User: A histidine juts from a helix near an exposed strand on the target, a DUF4258 domain-containing protein from a Deltaproteobacteria bacterium.

The target sequence is MGAGQLVEINKRLEPDEATKVISDIVRHGGEIVLSRHCRNRMNERNLSMHDLLAVLLNGVVEGSPEYSKEHEQYRYKVTGQTIDSGKATAVTVILNHRSILIVTVY

The starting nanobody is EVQLVESGGGLVQTGGSLRLSCTASGSITRFDFMGWYRQVPGTQYELVAGIYRSGLLLYEDSVKGRFTISRDNAKNTLYLQMNSLKPEDTGMYYCAGLNSNEEVESWGQGTQVTVSS

A model of the two together, with the target as the first chain:
Amino acid sequence: MGAGQLVEINKRLEPDEATKVISDIVRHGGEIVLSRHCRNRMNERNLSMHDLLAVLLNGVVEGSPEYSKEHEQYRYKVTGQTIDSGKATAVTVILNHRSILIVTVY
Amino acid sequence: EVQLVESGGGLVQTGGSLRLSCTASGSITRFDFMGWYRQVPGTQYELVAGIYRSGLLLYEDSVKGRFTISRDNAKNTLYLQMNSLKPEDTGMYYCAGLNSNEEVESWGQGTQVTVSS
Repeated sequence: MGAGQLVEINKRLEPDEATKVISDIVRHGGEIVLSRHCRNRMNERNLSMHDLLAVLLNGVVEGSPEYSKEHEQYRYKVTGQTIDSGKATAVTVILNHRSILIVTVY
Repeated sequence: EVQLVESGGGLVQTGGSLRLSCTASGSITRFDFMGWYRQVPGTQYELVAGIYRSGLLLYEDSVKGRFTISRDNAKNTLYLQMNSLKPEDTGMYYCAGLNSNEEVESWGQGTQVTVSS
């Protein structure tokens, strides 16, 4: 852990808190991990990486987080506008204070 | 046009390691994104790992934890450290540089990685 803010990632975060954590990771040069399923879904939706980044940077976590046994973490639904003013949701797992996994998009 | 040349591929056994290098003929800071892509003949190219100008890292899930991308802007070189290699990592590995519109500006010639069981 560095000198920055420590966040308990295994704990269920409130939507506002999760929104900030996710956008901060993207804004400050963290890591994004994409599953093959997510990449397939992006292709099906004709979504670019820039569309995904826009959603993660400027979107908000909506709804109740769902616990995922597969990832042993909560999943956060980040919804925001794509580059062309469309709407997309990225189902996101916070892996650690510098890394997120995008499970799928819709 | 900036030319990209890959090196470091070869034949290794399962569990082995390789370090790929991609050396550019000019400044790599011109690219918004640089990445490593791989292909088995007859399949589509897949992004393995990439790095944005900002330092944001992107990994394919199947290589996360085993592969590490890095760059040295002073040497105009992009690296891919590949550990715990598996037969499914076998393929031709290409370095590419993309502009801010996600359009490819430069592709390398590729370097072969072969992982034997």

How do they meet?

Advisor: All structures here, and all verdicts on binding, are computed rather than measured. Numbering runs sequentially along each chain. The nanobody's CDR2 pairs backbone to backbone with the target's Gly30 to Leu34, while CDR3 reaches that histidine, His50. Framework residues Glu46, Glu60 and Lys64 form salt bridges with the target's Arg36, Arg39 and Glu31, respectively.

User: The first candidate makes the CDR2 mutations G55S and Y59T. Gly55 grazes the target's Gly29 and Gly30, while Tyr59 lies against Glu31 and pairs with the Ile32 and Leu34 backbone. What happens?

Advisor: Predicted binding is essentially unchanged, so neither is kept. Ser55 stays peripheral, and Thr59 preserves the pairing and hydrogen-bonds to Glu31, with no evident net benefit.

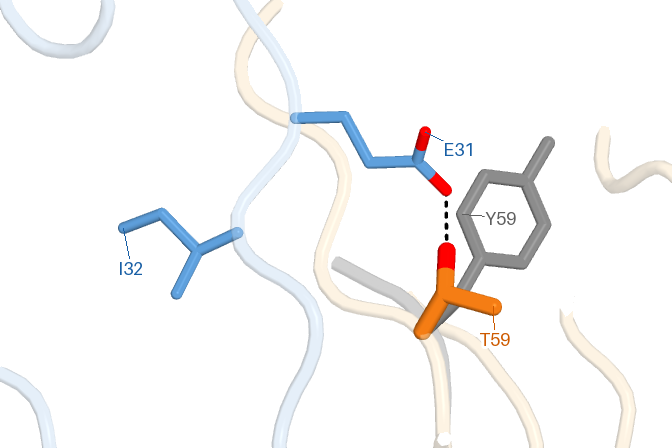
Y59T beside Glu31 and Ile32, with the old side chain gray, the new one orange and target residues blue. Throughout, dashed lines are the polar contacts of just the one model drawn; a bond that most other predictions lack is treated as absent in the text.

User: What about L58I? This CDR2 leucine rests against the target's Ile32, Leu34 and Met49.

Advisor: It is predicted to bind better and becomes the current lead. Ile58 touches the same residues, so contacts don't explain the gain. Its beta-branched side chain may favor the strand shape needed for pairing.

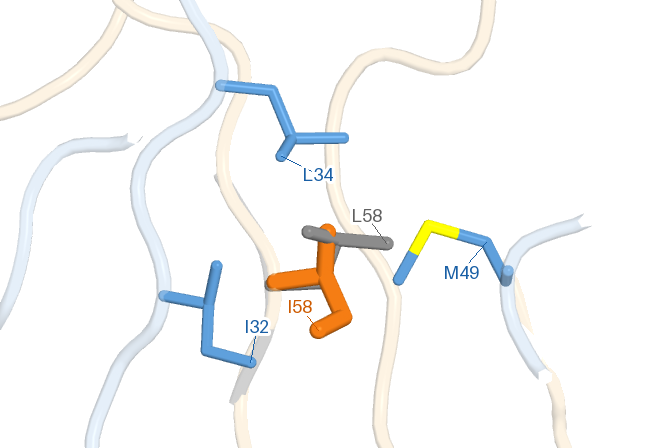
L58I with the target's Ile32, Leu34 and Met49.

User: And Y52F with G55H? In CDR2, Tyr52 touches the target's Leu53, and Gly55 skims Gly29 and Gly30.

Advisor: The pair brings a large predicted gain, and both join the current lead. Phe52 adds contact with Met49, while His55 stays marginal. The nanobody's Asp32, Phe33 and Glu102 pick up the target's His50, Met49 and Ser48, respectively, though Ile58 loses Ile32 and Ser100 its bond to His50. Shedding the hydroxyl may suit this greasy patch, but neither mutation is tested alone.

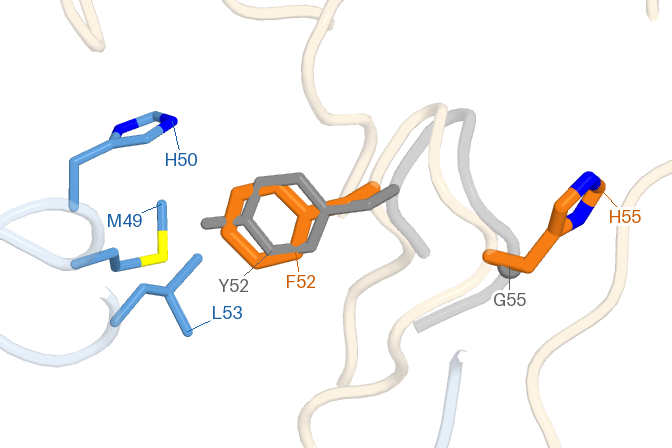
Y52F and G55H, with the target's Met49, His50 and Leu53.

User: Next come L56I and Y59Q. Leu56 nestles among the target's Val26, Gly29, Gly30, Ile32 and Leu53, and Tyr59 lies on Glu31.

Advisor: This candidate badly underperforms in silico, and no reliable pose emerges. That hollow may need leucine's shape, though Gln59 could equally be responsible.

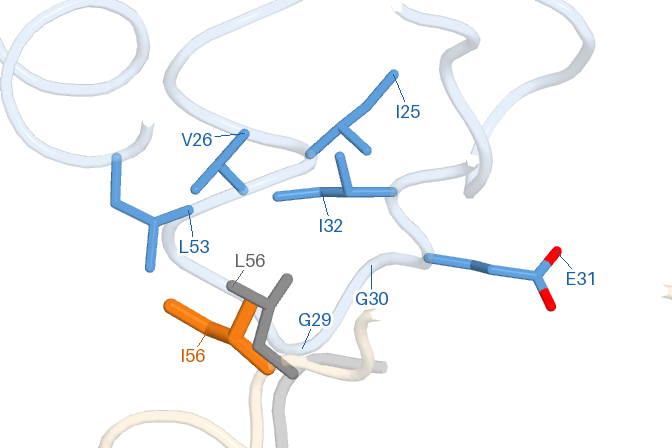
L56I amid the target's Val26, Gly29, Gly30, Ile32 and Leu53.

User: How does E102D fare? Glu102, in CDR3, hydrogen-bonds to the target's Ser48 and His50 and to the backbone of Met49 and His50.

Advisor: Predicted binding is sharply reduced. Asp102 still bonds to His50 and the Met49 backbone, but loses the bonds to Ser48 and the His50 backbone. The charge is the same, so the shorter reach is the likely cause.

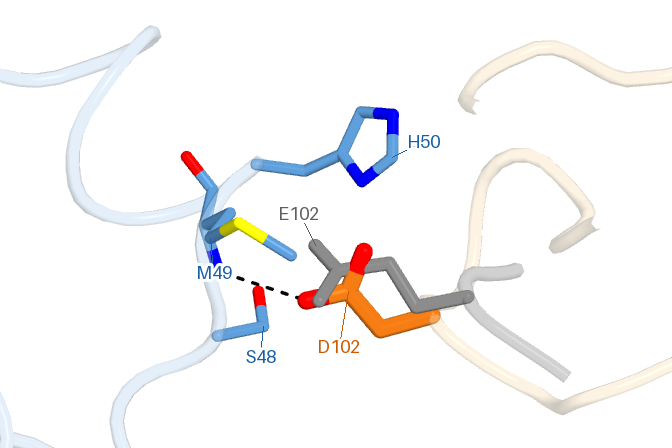
E102D facing the target's Ser48, Met49 and His50.

User: Suppose H55G undoes the histidine near the target's Gly29 and Gly30, while E102Y replaces that same glutamate?

Advisor: The predicted loss is large. Gly55 only brushes Gly29, and Tyr102 leans on the target's His50 and Ile83 without glutamate's hydrogen bonds. Losing those probably matters, though the reversion may contribute.

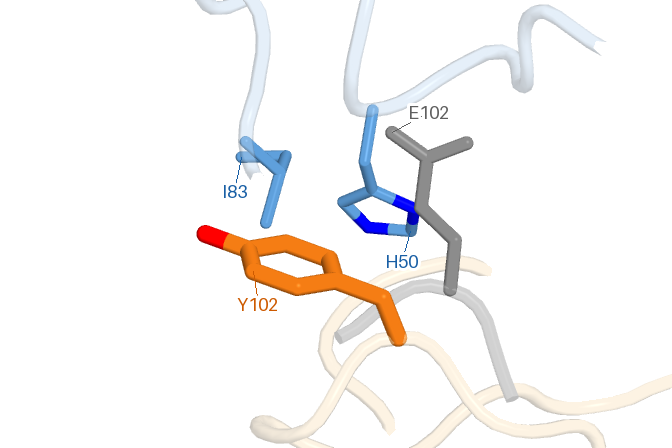
E102Y near the target's His50 and Ile83, with the old binder laid onto the new pose.

User: What does Y59H do alone, where tyrosine covers the target's Glu31?

Advisor: It is predicted to weaken binding greatly. His59 keeps the backbone pairing and hydrogen-bonds to Glu31, but no longer packs against it. The nanobody's Leu47, Phe52 and Leu56 also lose contacts, suggesting a shift that the new bond cannot offset.

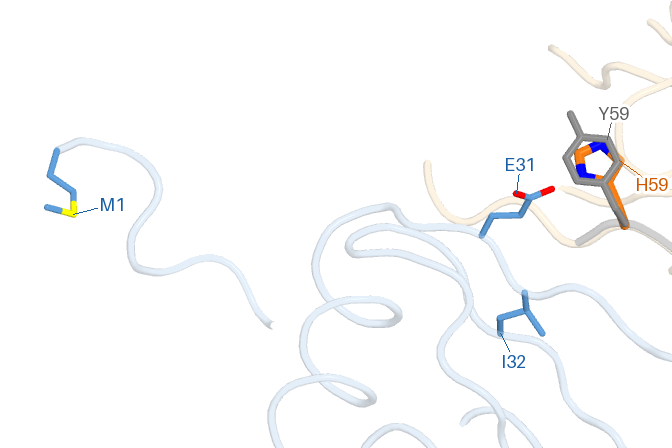
Y59H with the target's Met1, Glu31 and Ile32.

User: And Y59I at that spot, with S100D in CDR3, where serine hardly reaches the target's His50?

Advisor: This candidate is predicted to bind worse. Ile59 retains the pairing and touches the target's Glu31 and Val33, while Asp100 remains marginal. Contacts offer no clear explanation, although Asp100 might repel the nanobody's other acids around His50.

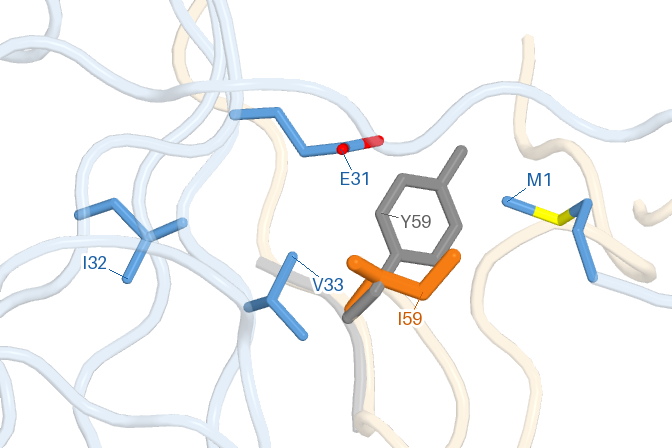
Y59I with the target's Met1, Glu31, Ile32 and Val33.

User: How about D32L with L98Y? Asp32 in CDR1 hydrogen-bonds to the target's His50, and Leu98 in CDR3 grazes Met49.

Advisor: They bring a steep predicted loss, with no dependable pose. Leucine's side chain cannot make that bond, and tyrosine may crowd the surface, but the effects can't be separated.

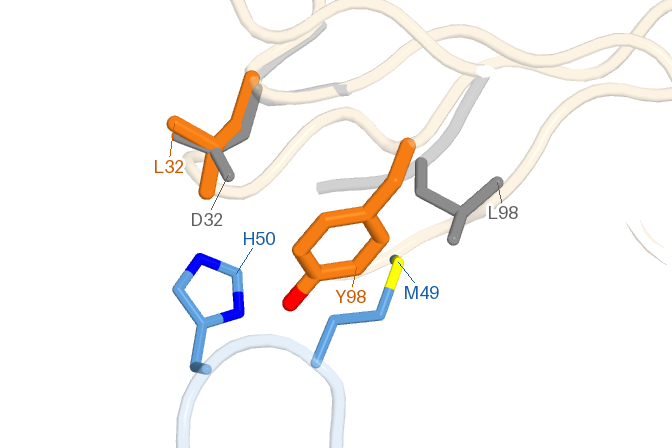
D32L and L98Y near the target's Met49 and His50, with the variant laid onto the earlier design's pose.

User: Then I58K with E102R? Ile58 now rests on the target's Leu34, and Glu102 grips Ser48 through His50.

Advisor: Predicted binding is drastically reduced, and the model finds no convincing placement. Lysine would put charge against a hydrophobic residue, while arginine would replace hydrogen-bond acceptors with donors. Either could be costly.

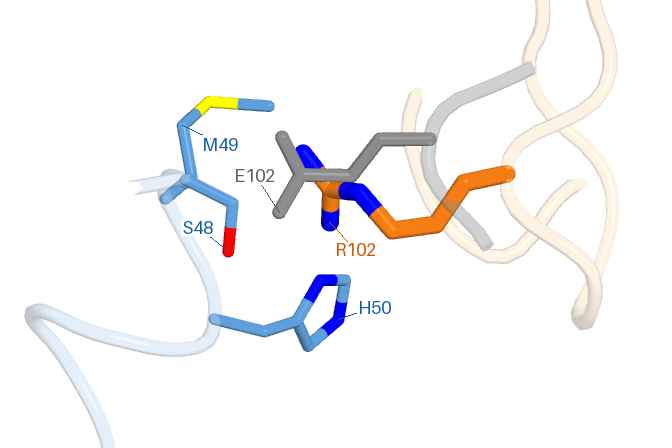
E102R by the target's Ser48, Met49 and His50, with the variant laid onto the earlier design's pose.

User: What of L57K with Y59I? Leu57 pairs with the backbone of the target's Gly30 and Ile32, and both old side chains touch Glu31.

Advisor: This candidate outperforms the current lead in silico and replaces it. The pairing holds, and Ile59 adds Val33. Lys57 lies against Glu31, where its charge may help, though no salt bridge appears. Since Y59I also featured in a predicted loss, its effect may depend on its partner.

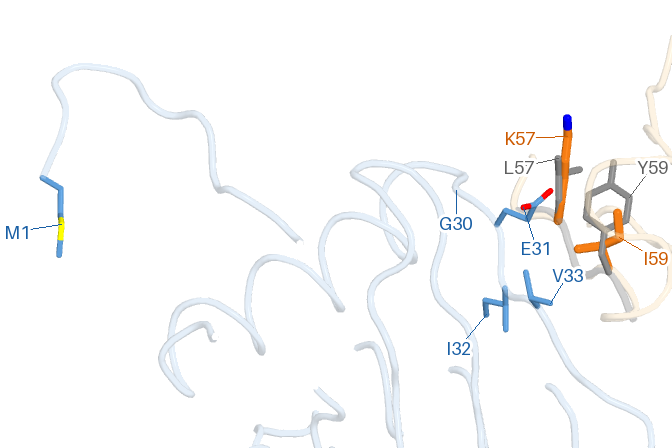
Y59I and L57K along the target's Gly30, Glu31, Ile32 and Val33.

User: Now I59R with L98V? Ile59 covers the target's Glu31 and Val33, and Leu98 skims Met49.

Advisor: The pair is predicted to bind far worse, with no trustworthy pose. Arginine may fit poorly over Val33 despite the neighboring acid, or Val98 may unsettle CDR3.

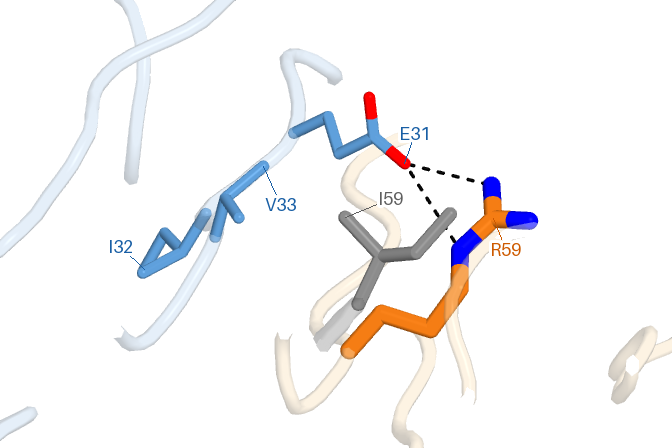
I59R beside the target's Glu31, Ile32 and Val33.

User: And I59K there, with F33W in CDR1, where phenylalanine touches the target's Met49?

Advisor: It heavily underperforms in silico, and its placement is uncertain. Position 59 may disfavor long, positive side chains, but tryptophan's bulk is another suspect.

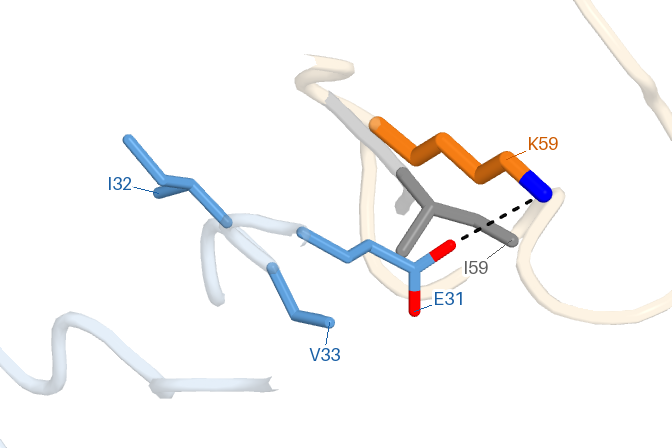
I59K beside the target's Glu31, Ile32 and Val33.

User: What about K57H, replacing the lysine against the target's Glu31?

Advisor: Predicted binding is much reduced. His57 keeps the pairing and the Glu31 contact, yet the nanobody's Phe33 and Phe52 both lose the target's Met49. A mostly neutral, rigid ring may suit this spot less than a flexible chain.

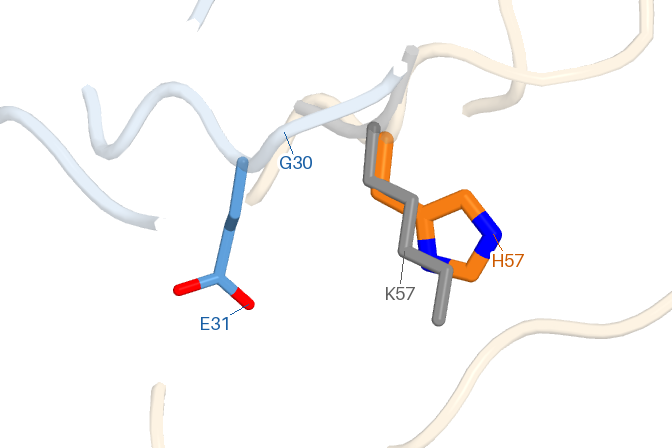
K57H with the target's Gly30 and Glu31.

User: How do D32Y and L98G fare, given Asp32's bond to the target's His50 and Leu98's light touch on Met49?

Advisor: They are predicted to weaken binding. Neither new residue holds a steady target contact, and the nanobody's Phe33 and Phe52 slip off Met49. The missing bond or a floppier CDR3 could be responsible.

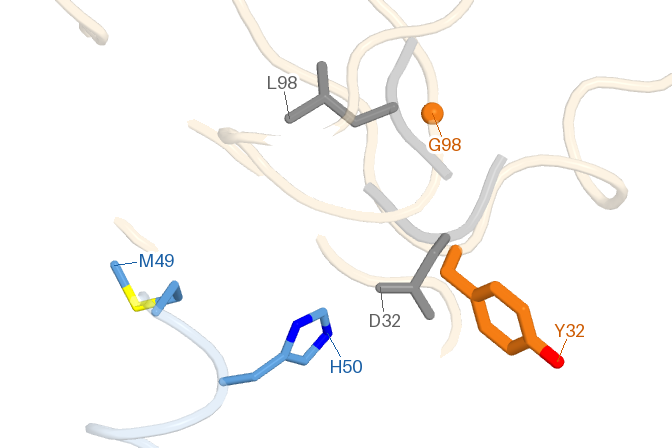
D32Y and L98G near the target's Met49 and His50.

User: And F52L with L98I? Phe52 spans the target's Met49 and Leu53, with Leu98 at the edge of Met49.

Advisor: The result is a large predicted loss. Leu52 scarcely reaches Leu53, Ile98 has no stable target contact, and the nanobody's Asp32 loses its bond to His50. Leucine is probably too small here, though L98I may share the blame.

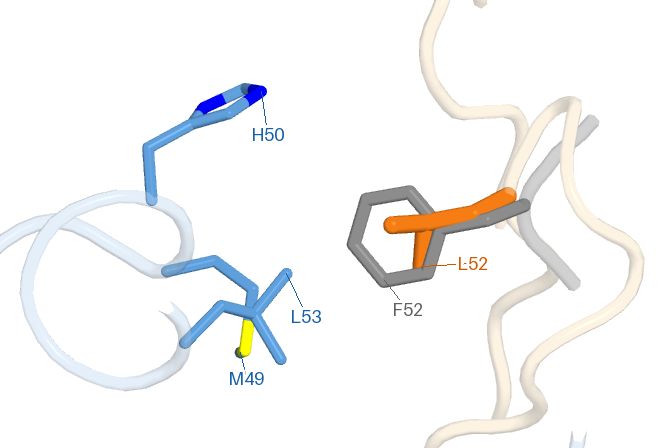
F52L with the target's Met49, His50 and Leu53.

User: Which design comes out best?

Advisor: The one carrying Y52F, G55H, L57K, L58I and Y59I. It has a confidently modelled interface and is predicted to bind far better than the start.

Its sequence is EVQLVESGGGLVQTGGSLRLSCTASGSITRFDFMGWYRQVPGTQYELVAGIFRSHLKIIEDSVKGRFTISRDNAKNTLYLQMNSLKPEDTGMYYCAGLNSNEEVESWGQGTQVTVSS

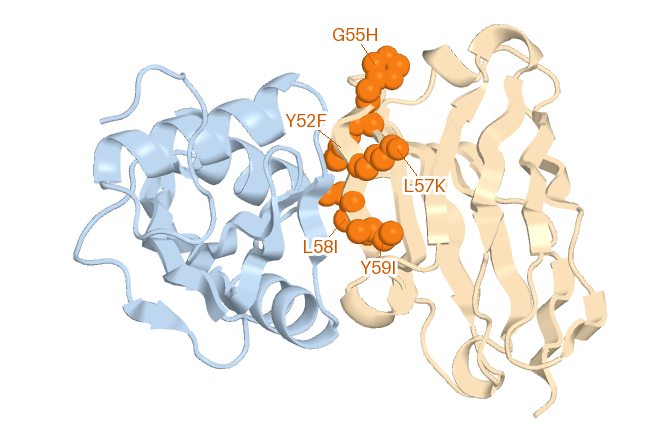
The final complex, with the target pale blue, the binder pale orange and side chains that differ from the start as orange spheres.

User: So what does this target want?

Advisor: The predictions favor a CDR2 strand paired with the target's Gly30 to Leu34, with Leu56 in the hydrophobic hollow, Ile58 on Leu34, and Lys57 and Ile59 together over Glu31 and Val33. They favor the nanobody's Phe33 and Phe52 on the target's Met49, and its Asp32 and full-length Glu102 bonding to His50. Framework residues Glu46, Asp61 and Lys64 add polar contacts, though their importance is untested.

The predictions argue most directly against shortening Glu102 or placing histidine at 57 or 59. With less certainty, since these mutations come in pairs, they disfavor positive charge at 58, 59 or 102, a smaller side chain at 52, a bulkier one at 33, and replacing Asp32, Leu56 or Leu98.